Interviewer: The target is a bacterial YozE SAM-like domain-containing protein: MSFYRFMKNFEGEKSHFGDLFEGMKDINFPENITTPREIMEKFQHWLQEPSLHDTIQDAIKQYQNK

The starting nanobody, numbered sequentially along its chain, is: QVQLVESGGGLVQAGGSLRLSCAASGRTFSIYAMGWFRQAPGKEREIVGAISSLGFITYYADSVRGRVTISRDYAQNTVYLQMNSLKPEDTAVYYCAASTEYDVDGTEFLSSVDYWGQGTQVTVSS

Designer: All structures and binding outcomes here are computed predictions, not measurements.

Interviewer: The first trial changes the binder's serine 30 to asparagine in CDR1 and leucine 54 to valine in CDR2. Ser30 grazes target Ser51, while Leu54 rests against target His16, Asp19, Leu20, Ser51, Leu52 and Thr55. Does this make a better binder?

Designer: No, a far worse one is predicted, with no reliable placement on the target. Shorter valine may not span that helical patch. The starting design remains the current lead.

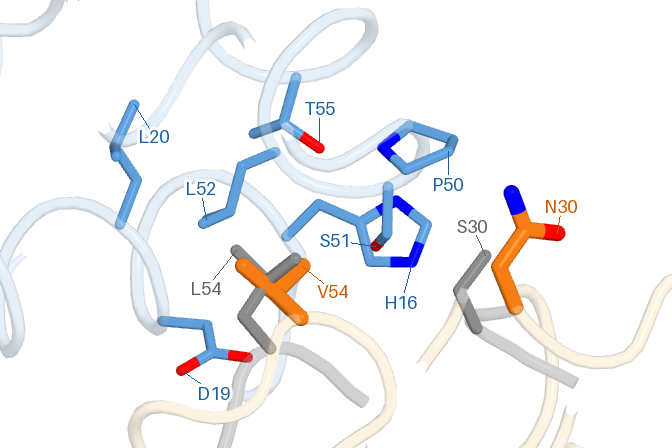
Leucine 54 to valine and serine 30 to asparagine near target His16, Leu20 and Ser51, with old side chains gray, new ones orange and the target blue. These views use one predicted model apiece and draw its polar contacts as dashes; the text goes by what most predictions agree on, which may be fewer bonds.

Interviewer: Next come serine 30 to proline, leucine 54 to methionine, glycine 55 to asparagine and, in CDR3, aspartate 103 to asparagine. Gly55 brushes target Asp19, and Asp103 target Lys14. Favourable or unfavourable?

Designer: Strongly unfavourable in the prediction, and the docking is uncertain. Methionine keeps the hydrophobicity but not leucine's shape, though any of the four could be responsible.

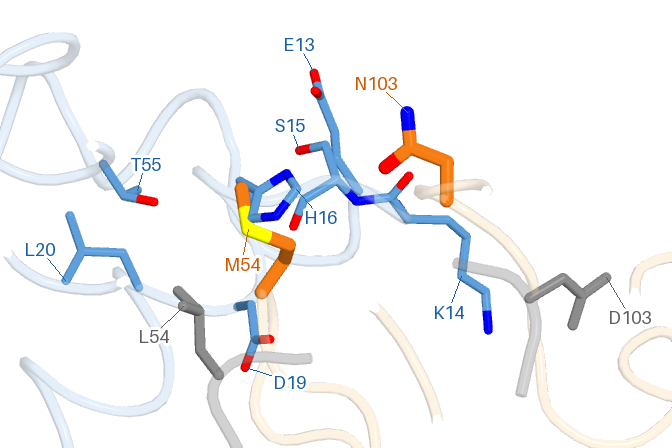
Leucine 54 to methionine and aspartate 103 to asparagine, overlaid on the earlier pose near target Lys14 and Leu20.

Interviewer: How does binding shift with threonine 58 to lysine, tyrosine 102 to glycine, aspartate 105 to asparagine and glycine 106 to alanine? In CDR3, Tyr102 lies along target Lys14, Ser15 and His16 and hydrogen-bonds to Asp19, and Asp105 salt-bridges target Lys14. The other two make no lasting contact.

Designer: Predicted binding shifts downward, without a dependable pose. Removing both the ring and the charge probably loosens CDR3's hold.

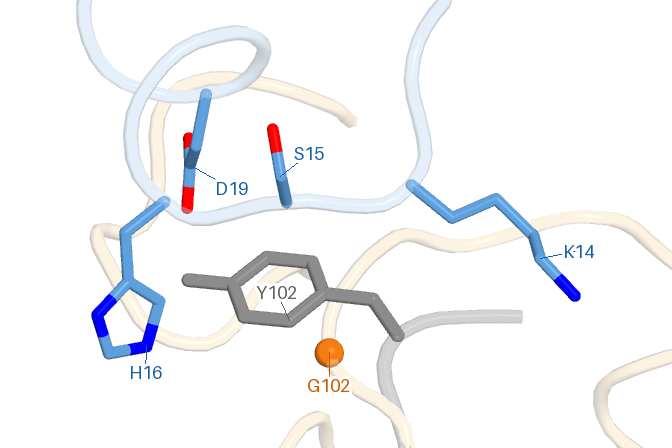
Tyrosine 102 to glycine beside target Lys14, Ser15, His16 and Asp19.

Interviewer: Take serine 30 to lysine, serine 53 to arginine, glycine 55 to lysine and phenylalanine 56 to tyrosine. In CDR2, Ser53 hydrogen-bonds to target His16, and Phe56 sits against target Asp19, Glu22, Gly23, Trp46 and Leu52. Is the binder better?

Designer: No, it is predicted to be much worse, and no clear pose emerges. Long cationic side chains may crowd the loop, despite the target's acidic residues nearby.

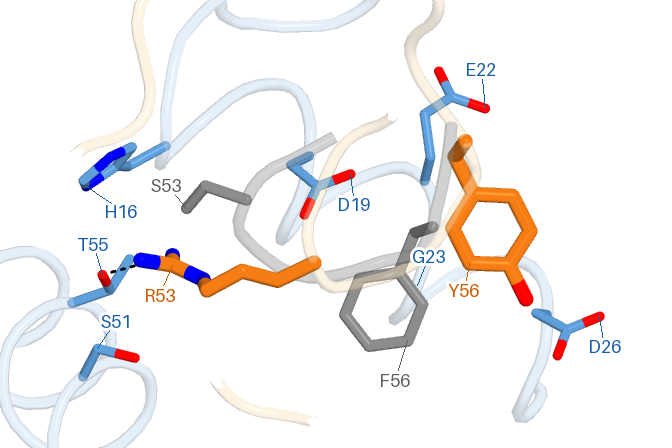
Phenylalanine 56 to tyrosine and serine 53 to arginine near target His16, Asp19 and Glu22.

Interviewer: Are leucine 54 to phenylalanine, glycine 55 to tyrosine, isoleucine 57 to valine and aspartate 103 to serine favourable together? Ile57 leans on target Asp19 and Glu22.

Designer: They are predicted to be very unfavourable, leaving the placement unresolved. Two added rings may be more than the CDR2 tip can accommodate.

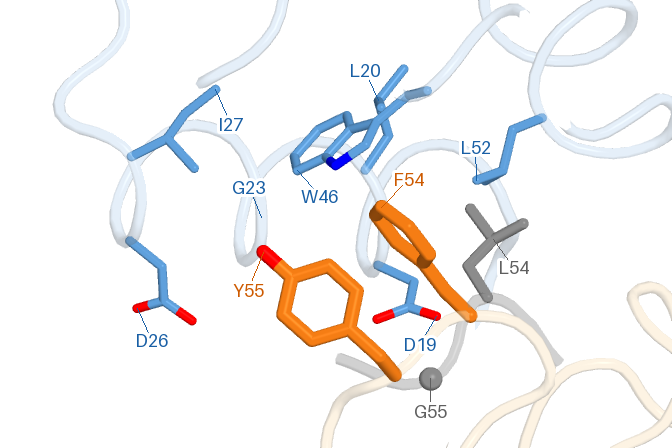
Leucine 54 to phenylalanine and glycine 55 to tyrosine near target Leu20, Gly23 and Trp46.

Interviewer: What happens with serine 52 to asparagine and phenylalanine 56 to proline? Both hydrogen-bond to target Asp19, Ser52 through its side chain and Phe56 through its backbone.

Designer: Computed binding falls sharply, with no trustworthy pose. Proline lacks both the aromatic ring and a backbone NH, so it probably gives up packing and a hydrogen bond at once.

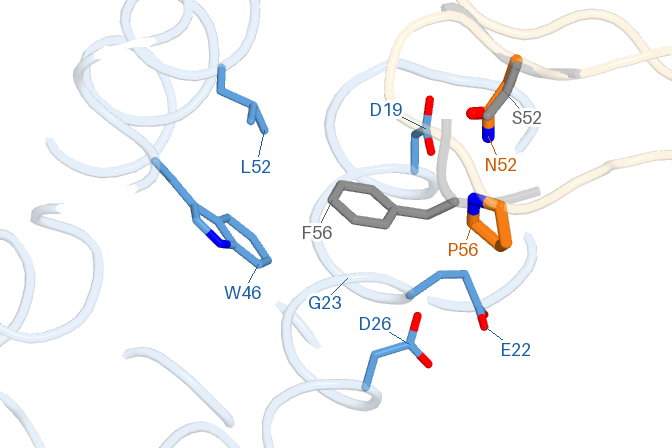
Phenylalanine 56 to proline and serine 52 to asparagine, overlaid on the earlier pose near target Asp19 and Trp46.

Interviewer: Now tyrosine 32 to lysine, threonine 58 to lysine, aspartate 103 to glutamate and serine 111 to arginine. Only Asp103 has even a light contact, with target Lys14. Does this improve the binder?

Designer: Yes, greatly, in the prediction, and all four carry forward into the current lead. Glu103 packs against target Lys14 and forms a salt bridge, plausibly thanks to its longer reach. In CDR1, Lys32 meets target His16, while Lys58 and Arg111 make no lasting contact. No substitution can be credited alone.

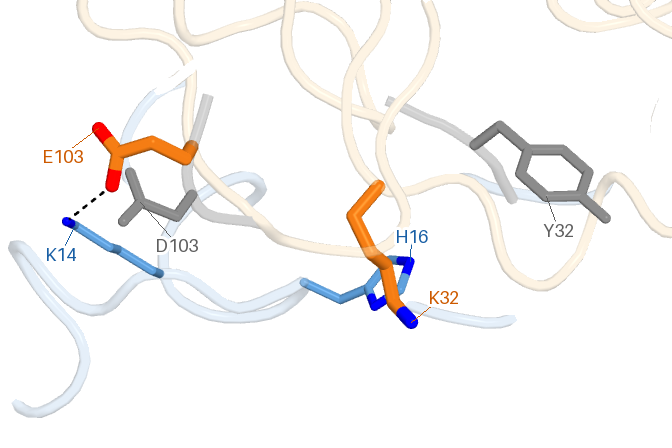
Aspartate 103 to glutamate and tyrosine 32 to lysine beside target Lys14 and His16.

Interviewer: Consider lysine 32 to alanine, glycine 55 to lysine, phenylalanine 56 to lysine and isoleucine 57 to tyrosine. These positions touch target His16 and the helix around Asp19 and Glu22. Favourable or not?

Designer: Highly unfavourable, as modelled, with no settled pose. Lysine is probably a poor replacement for a ring lying against target Trp46 and Leu52.

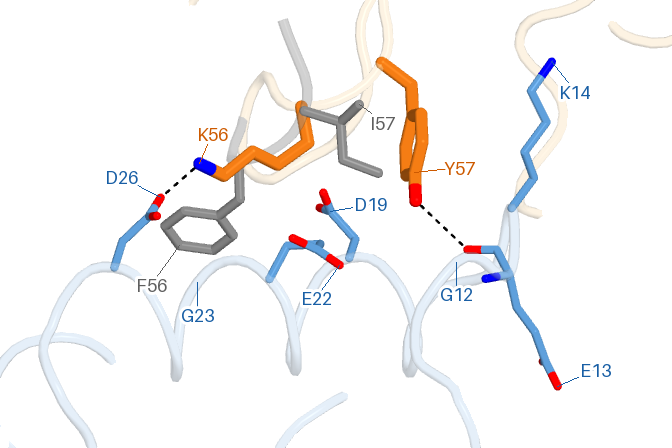
Phenylalanine 56 to lysine and isoleucine 57 to tyrosine near target Asp19, Glu22 and Gly23.

Interviewer: Does binding move with tyrosine 102 to arginine and glutamate 103 to valine? Both residues contact target Lys14, and Tyr102 also bonds to target Asp19.

Designer: It is predicted to drop steeply, and the binder finds no reliable position. Valine cannot form the salt bridge, and arginine may repel target Lys14.

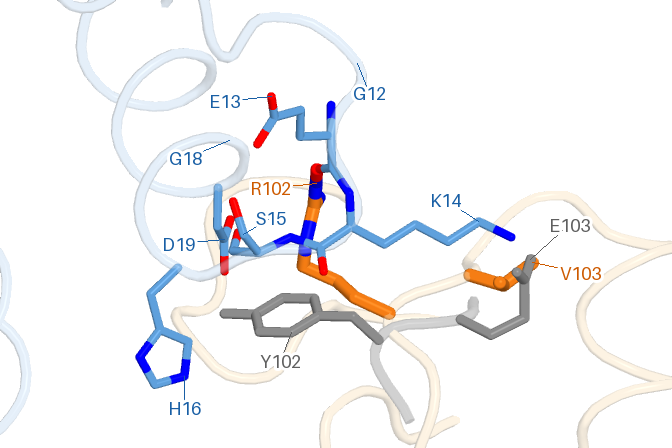
Tyrosine 102 to arginine and glutamate 103 to valine near target Lys14, His16 and Asp19.

Interviewer: This trial has serine 52 to alanine, leucine 54 to alanine, glycine 55 to serine and tyrosine 102 to leucine. All four original residues touch target Asp19. Is it a better binder?

Designer: No, the prediction is far worse and the pose uncertain. Two hydroxyls that bond to that aspartate disappear, along with most of Leu54's side chain, which likely weakens both loops' grip.

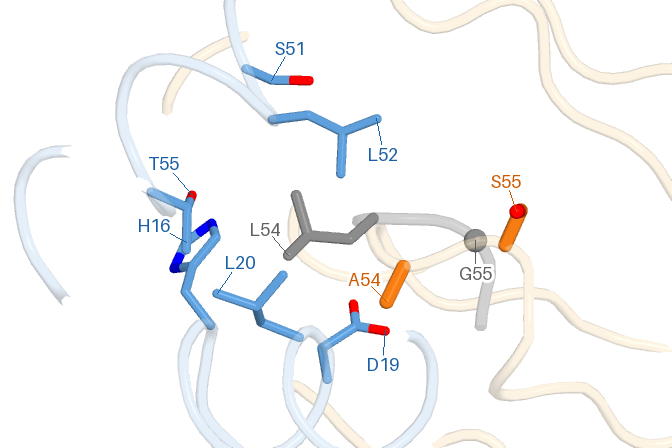
Leucine 54 to alanine and glycine 55 to serine, overlaid on the earlier pose near target Asp19, Leu20 and Leu52.

Interviewer: How would you rate serine 52 to glycine, leucine 54 to isoleucine, phenylalanine 56 to threonine and tyrosine 102 to lysine? Each original residue hydrogen-bonds to target Asp19.

Designer: Very unfavourable for predicted binding, with no convincing placement. Losing two rings and the serine hydroxyl could suffice, so this says little about isoleucine itself.

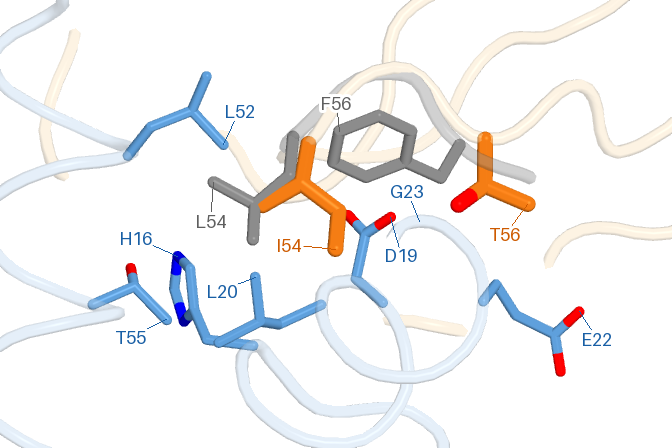
Leucine 54 to isoleucine and phenylalanine 56 to threonine, overlaid on the earlier pose near target Asp19, Leu20 and Leu52.

Interviewer: Which way does binding go with leucine 54 to asparagine and phenylalanine 56 to tyrosine? Between them, those residues cover target Leu20, Trp46 and Leu52.

Designer: Far downward in the prediction, without a clear pose. Both add polar groups at a hydrophobic patch, where shedding water is probably costly.

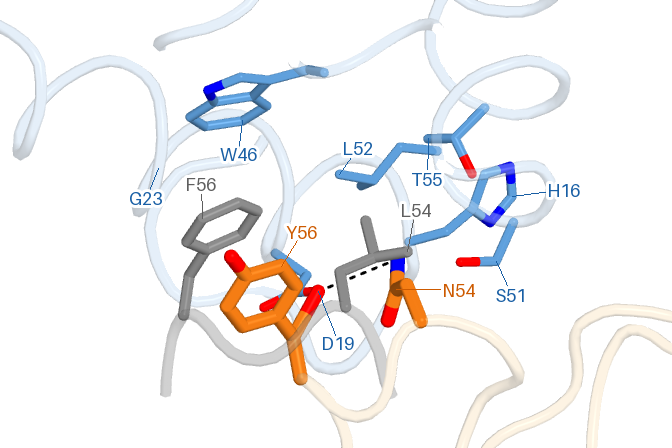
Leucine 54 to asparagine and phenylalanine 56 to tyrosine near target Asp19, Trp46 and Leu52.

Interviewer: Do serine 52 to aspartate, glycine 55 to asparagine, phenylalanine 56 to leucine and glutamate 103 to lysine help? The first three positions touch target Asp19, and Glu103 pairs with target Lys14.

Designer: No, predicted binding is much worse and the docking unresolved. Like charges may clash twice, with binder Asp52 facing target Asp19 and binder Lys103 facing target Lys14.

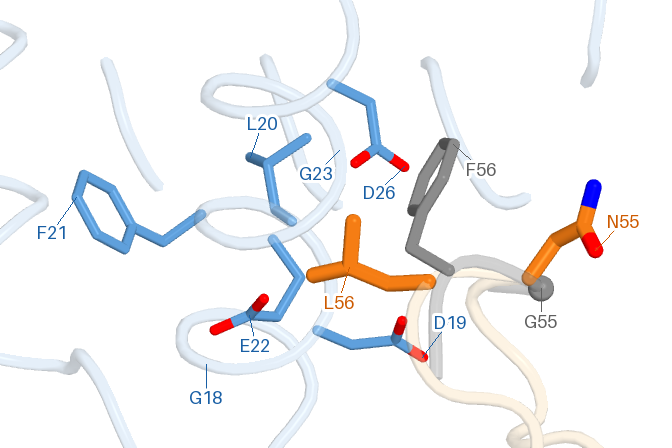
Phenylalanine 56 to leucine and glycine 55 to asparagine, overlaid on the earlier pose near target Asp19, Glu22 and Gly23.

Interviewer: Are serine 53 to glutamate and aspartate 105 to glutamate favourable? Ser53 hydrogen-bonds to target His16, while Asp105 no longer has a steady partner in the current lead.

Designer: Favourable, the prediction says, and both join the current lead. Glu53 only skims target Asp19 and Ser51, and Glu105 makes no lasting contact. Target His16 loses the hydrogen bond and its packing with binder Lys32 and Leu54. These contacts don't explain the gain.

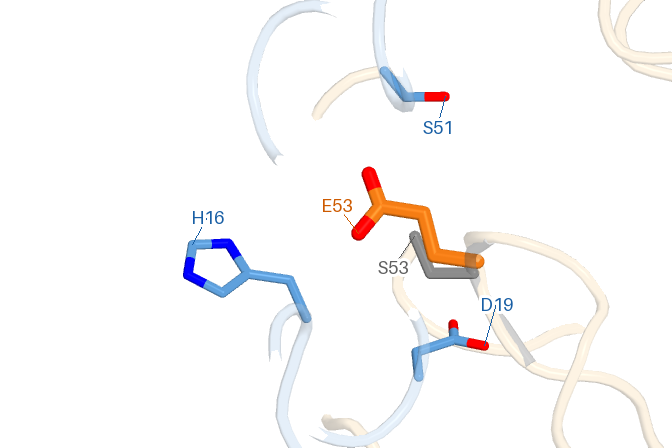
Serine 53 to glutamate near target His16, Asp19 and Ser51.

Interviewer: How does binding respond to isoleucine 57 to tyrosine and glutamate 103 to tyrosine? Ile57 rests on target Asp19 and Glu22, and Glu103 salt-bridges target Lys14.

Designer: It is predicted to fall a long way. Tyr57 keeps those contacts, adds target Gly18 and hydrogen-bonds to target Glu13's backbone. But Tyr103 holds nothing steadily, and Tyr102 loses its bond to target Asp19. The CDR3 losses seem to outweigh the additions.

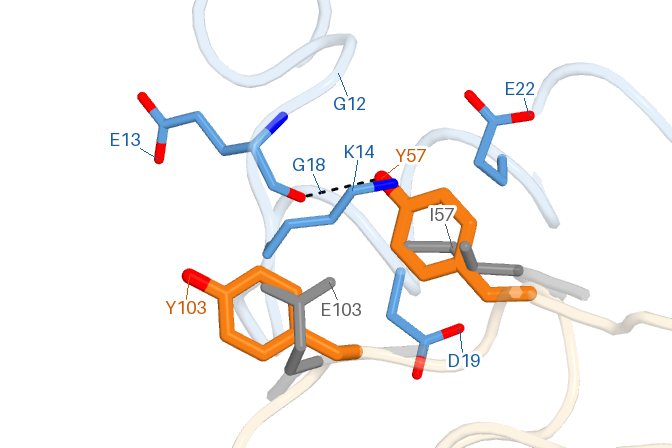
Isoleucine 57 to tyrosine and glutamate 103 to tyrosine near target Glu13, Lys14, Asp19 and Glu22.

Interviewer: Do glutamate 53 to methionine and leucine 54 to valine make a better binder? Glu53 skims target Asp19 and Ser51, and Leu54 packs against target Asp19, Leu20, Ser51, Leu52 and Thr55.

Designer: No, a far worse one is expected. Met53 grazes target His16 and Asp19. Val54 touches those two and keeps the backbone bond to Asp19, but loses target Leu20, Ser51, Leu52 and Thr55. New backbone bonds from binder Gly55 and Ile57 to target Asp19 apparently cannot replace that packing.

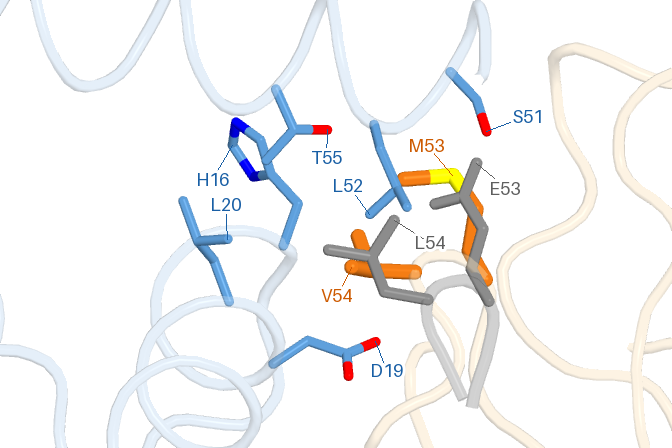
Leucine 54 to valine and glutamate 53 to methionine near target His16, Asp19, Leu20 and Leu52.

Interviewer: Take serine 52 to leucine, leucine 54 to phenylalanine, glycine 55 to arginine and phenylalanine 56 to leucine. These residues surround target Asp19 and reach the patch around Leu52. Favourable or unfavourable?

Designer: Strongly unfavourable by prediction, with no dependable pose. Swapping leucine and phenylalanine preserves hydrophobicity but perhaps not fit, and Ser52's hydroxyl is gone too.

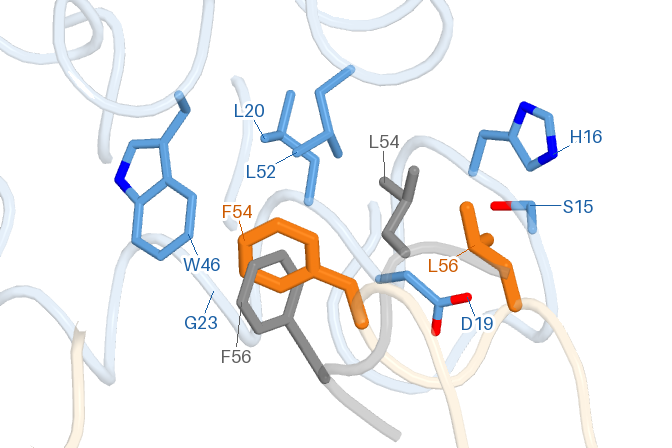
Leucine 54 to phenylalanine and phenylalanine 56 to leucine near target Leu20, Trp46 and Leu52.

Interviewer: Which design comes out best?

Designer: The one carrying Lys32, Glu53, Lys58, Glu103, Glu105 and Arg111. It is predicted to bind far better than the start, with moderate confidence in the interface. Its sequence is: QVQLVESGGGLVQAGGSLRLSCAASGRTFSIKAMGWFRQAPGKEREIVGAISELGFIKYYADSVRGRVTISRDYAQNTVYLQMNSLKPEDTAVYYCAASTEYEVEGTEFLRSVDYWGQGTQVTVSS

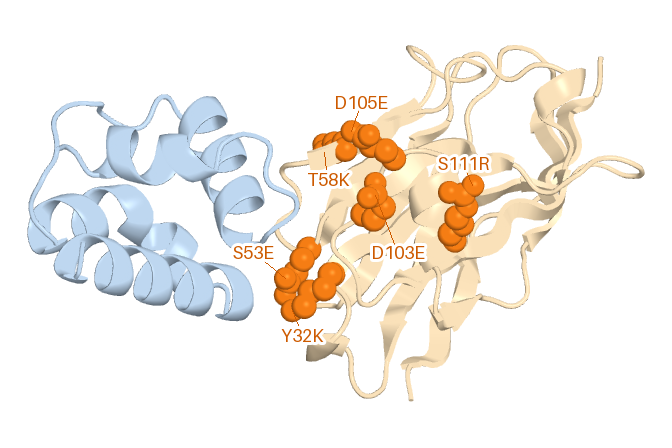
The final complex, with the target pale blue, the binder pale orange and the side chains that differ from the start as orange spheres.

Interviewer: What does this target want from a binder?

Designer: The predictions favour hydrogen bonds to target Asp19 from the hydroxyls of binder Ser52 and Tyr102 and the backbones of Leu54 and Phe56. They favour leucine at 54 and phenylalanine at 56 to cover target Leu20, Trp46 and Leu52, with small Gly55 between them and Ile57 against target Glu22. In CDR3, they favour Tyr102's ring along target Lys14 to His16, and glutamate at 103 to pair with Lys14. Framework Tyr74 adds a contact with target Glu49.

Substitutions always come in groups, so individual effects are inferred. Still, the predictions argue against shrinking, enlarging or adding polarity to the binder's residues 54 and 56, crowding position 55, removing the hydroxyls at 52 and 102, or losing the negative charge at 103. The predicted gains come from changes around that core that leave it intact.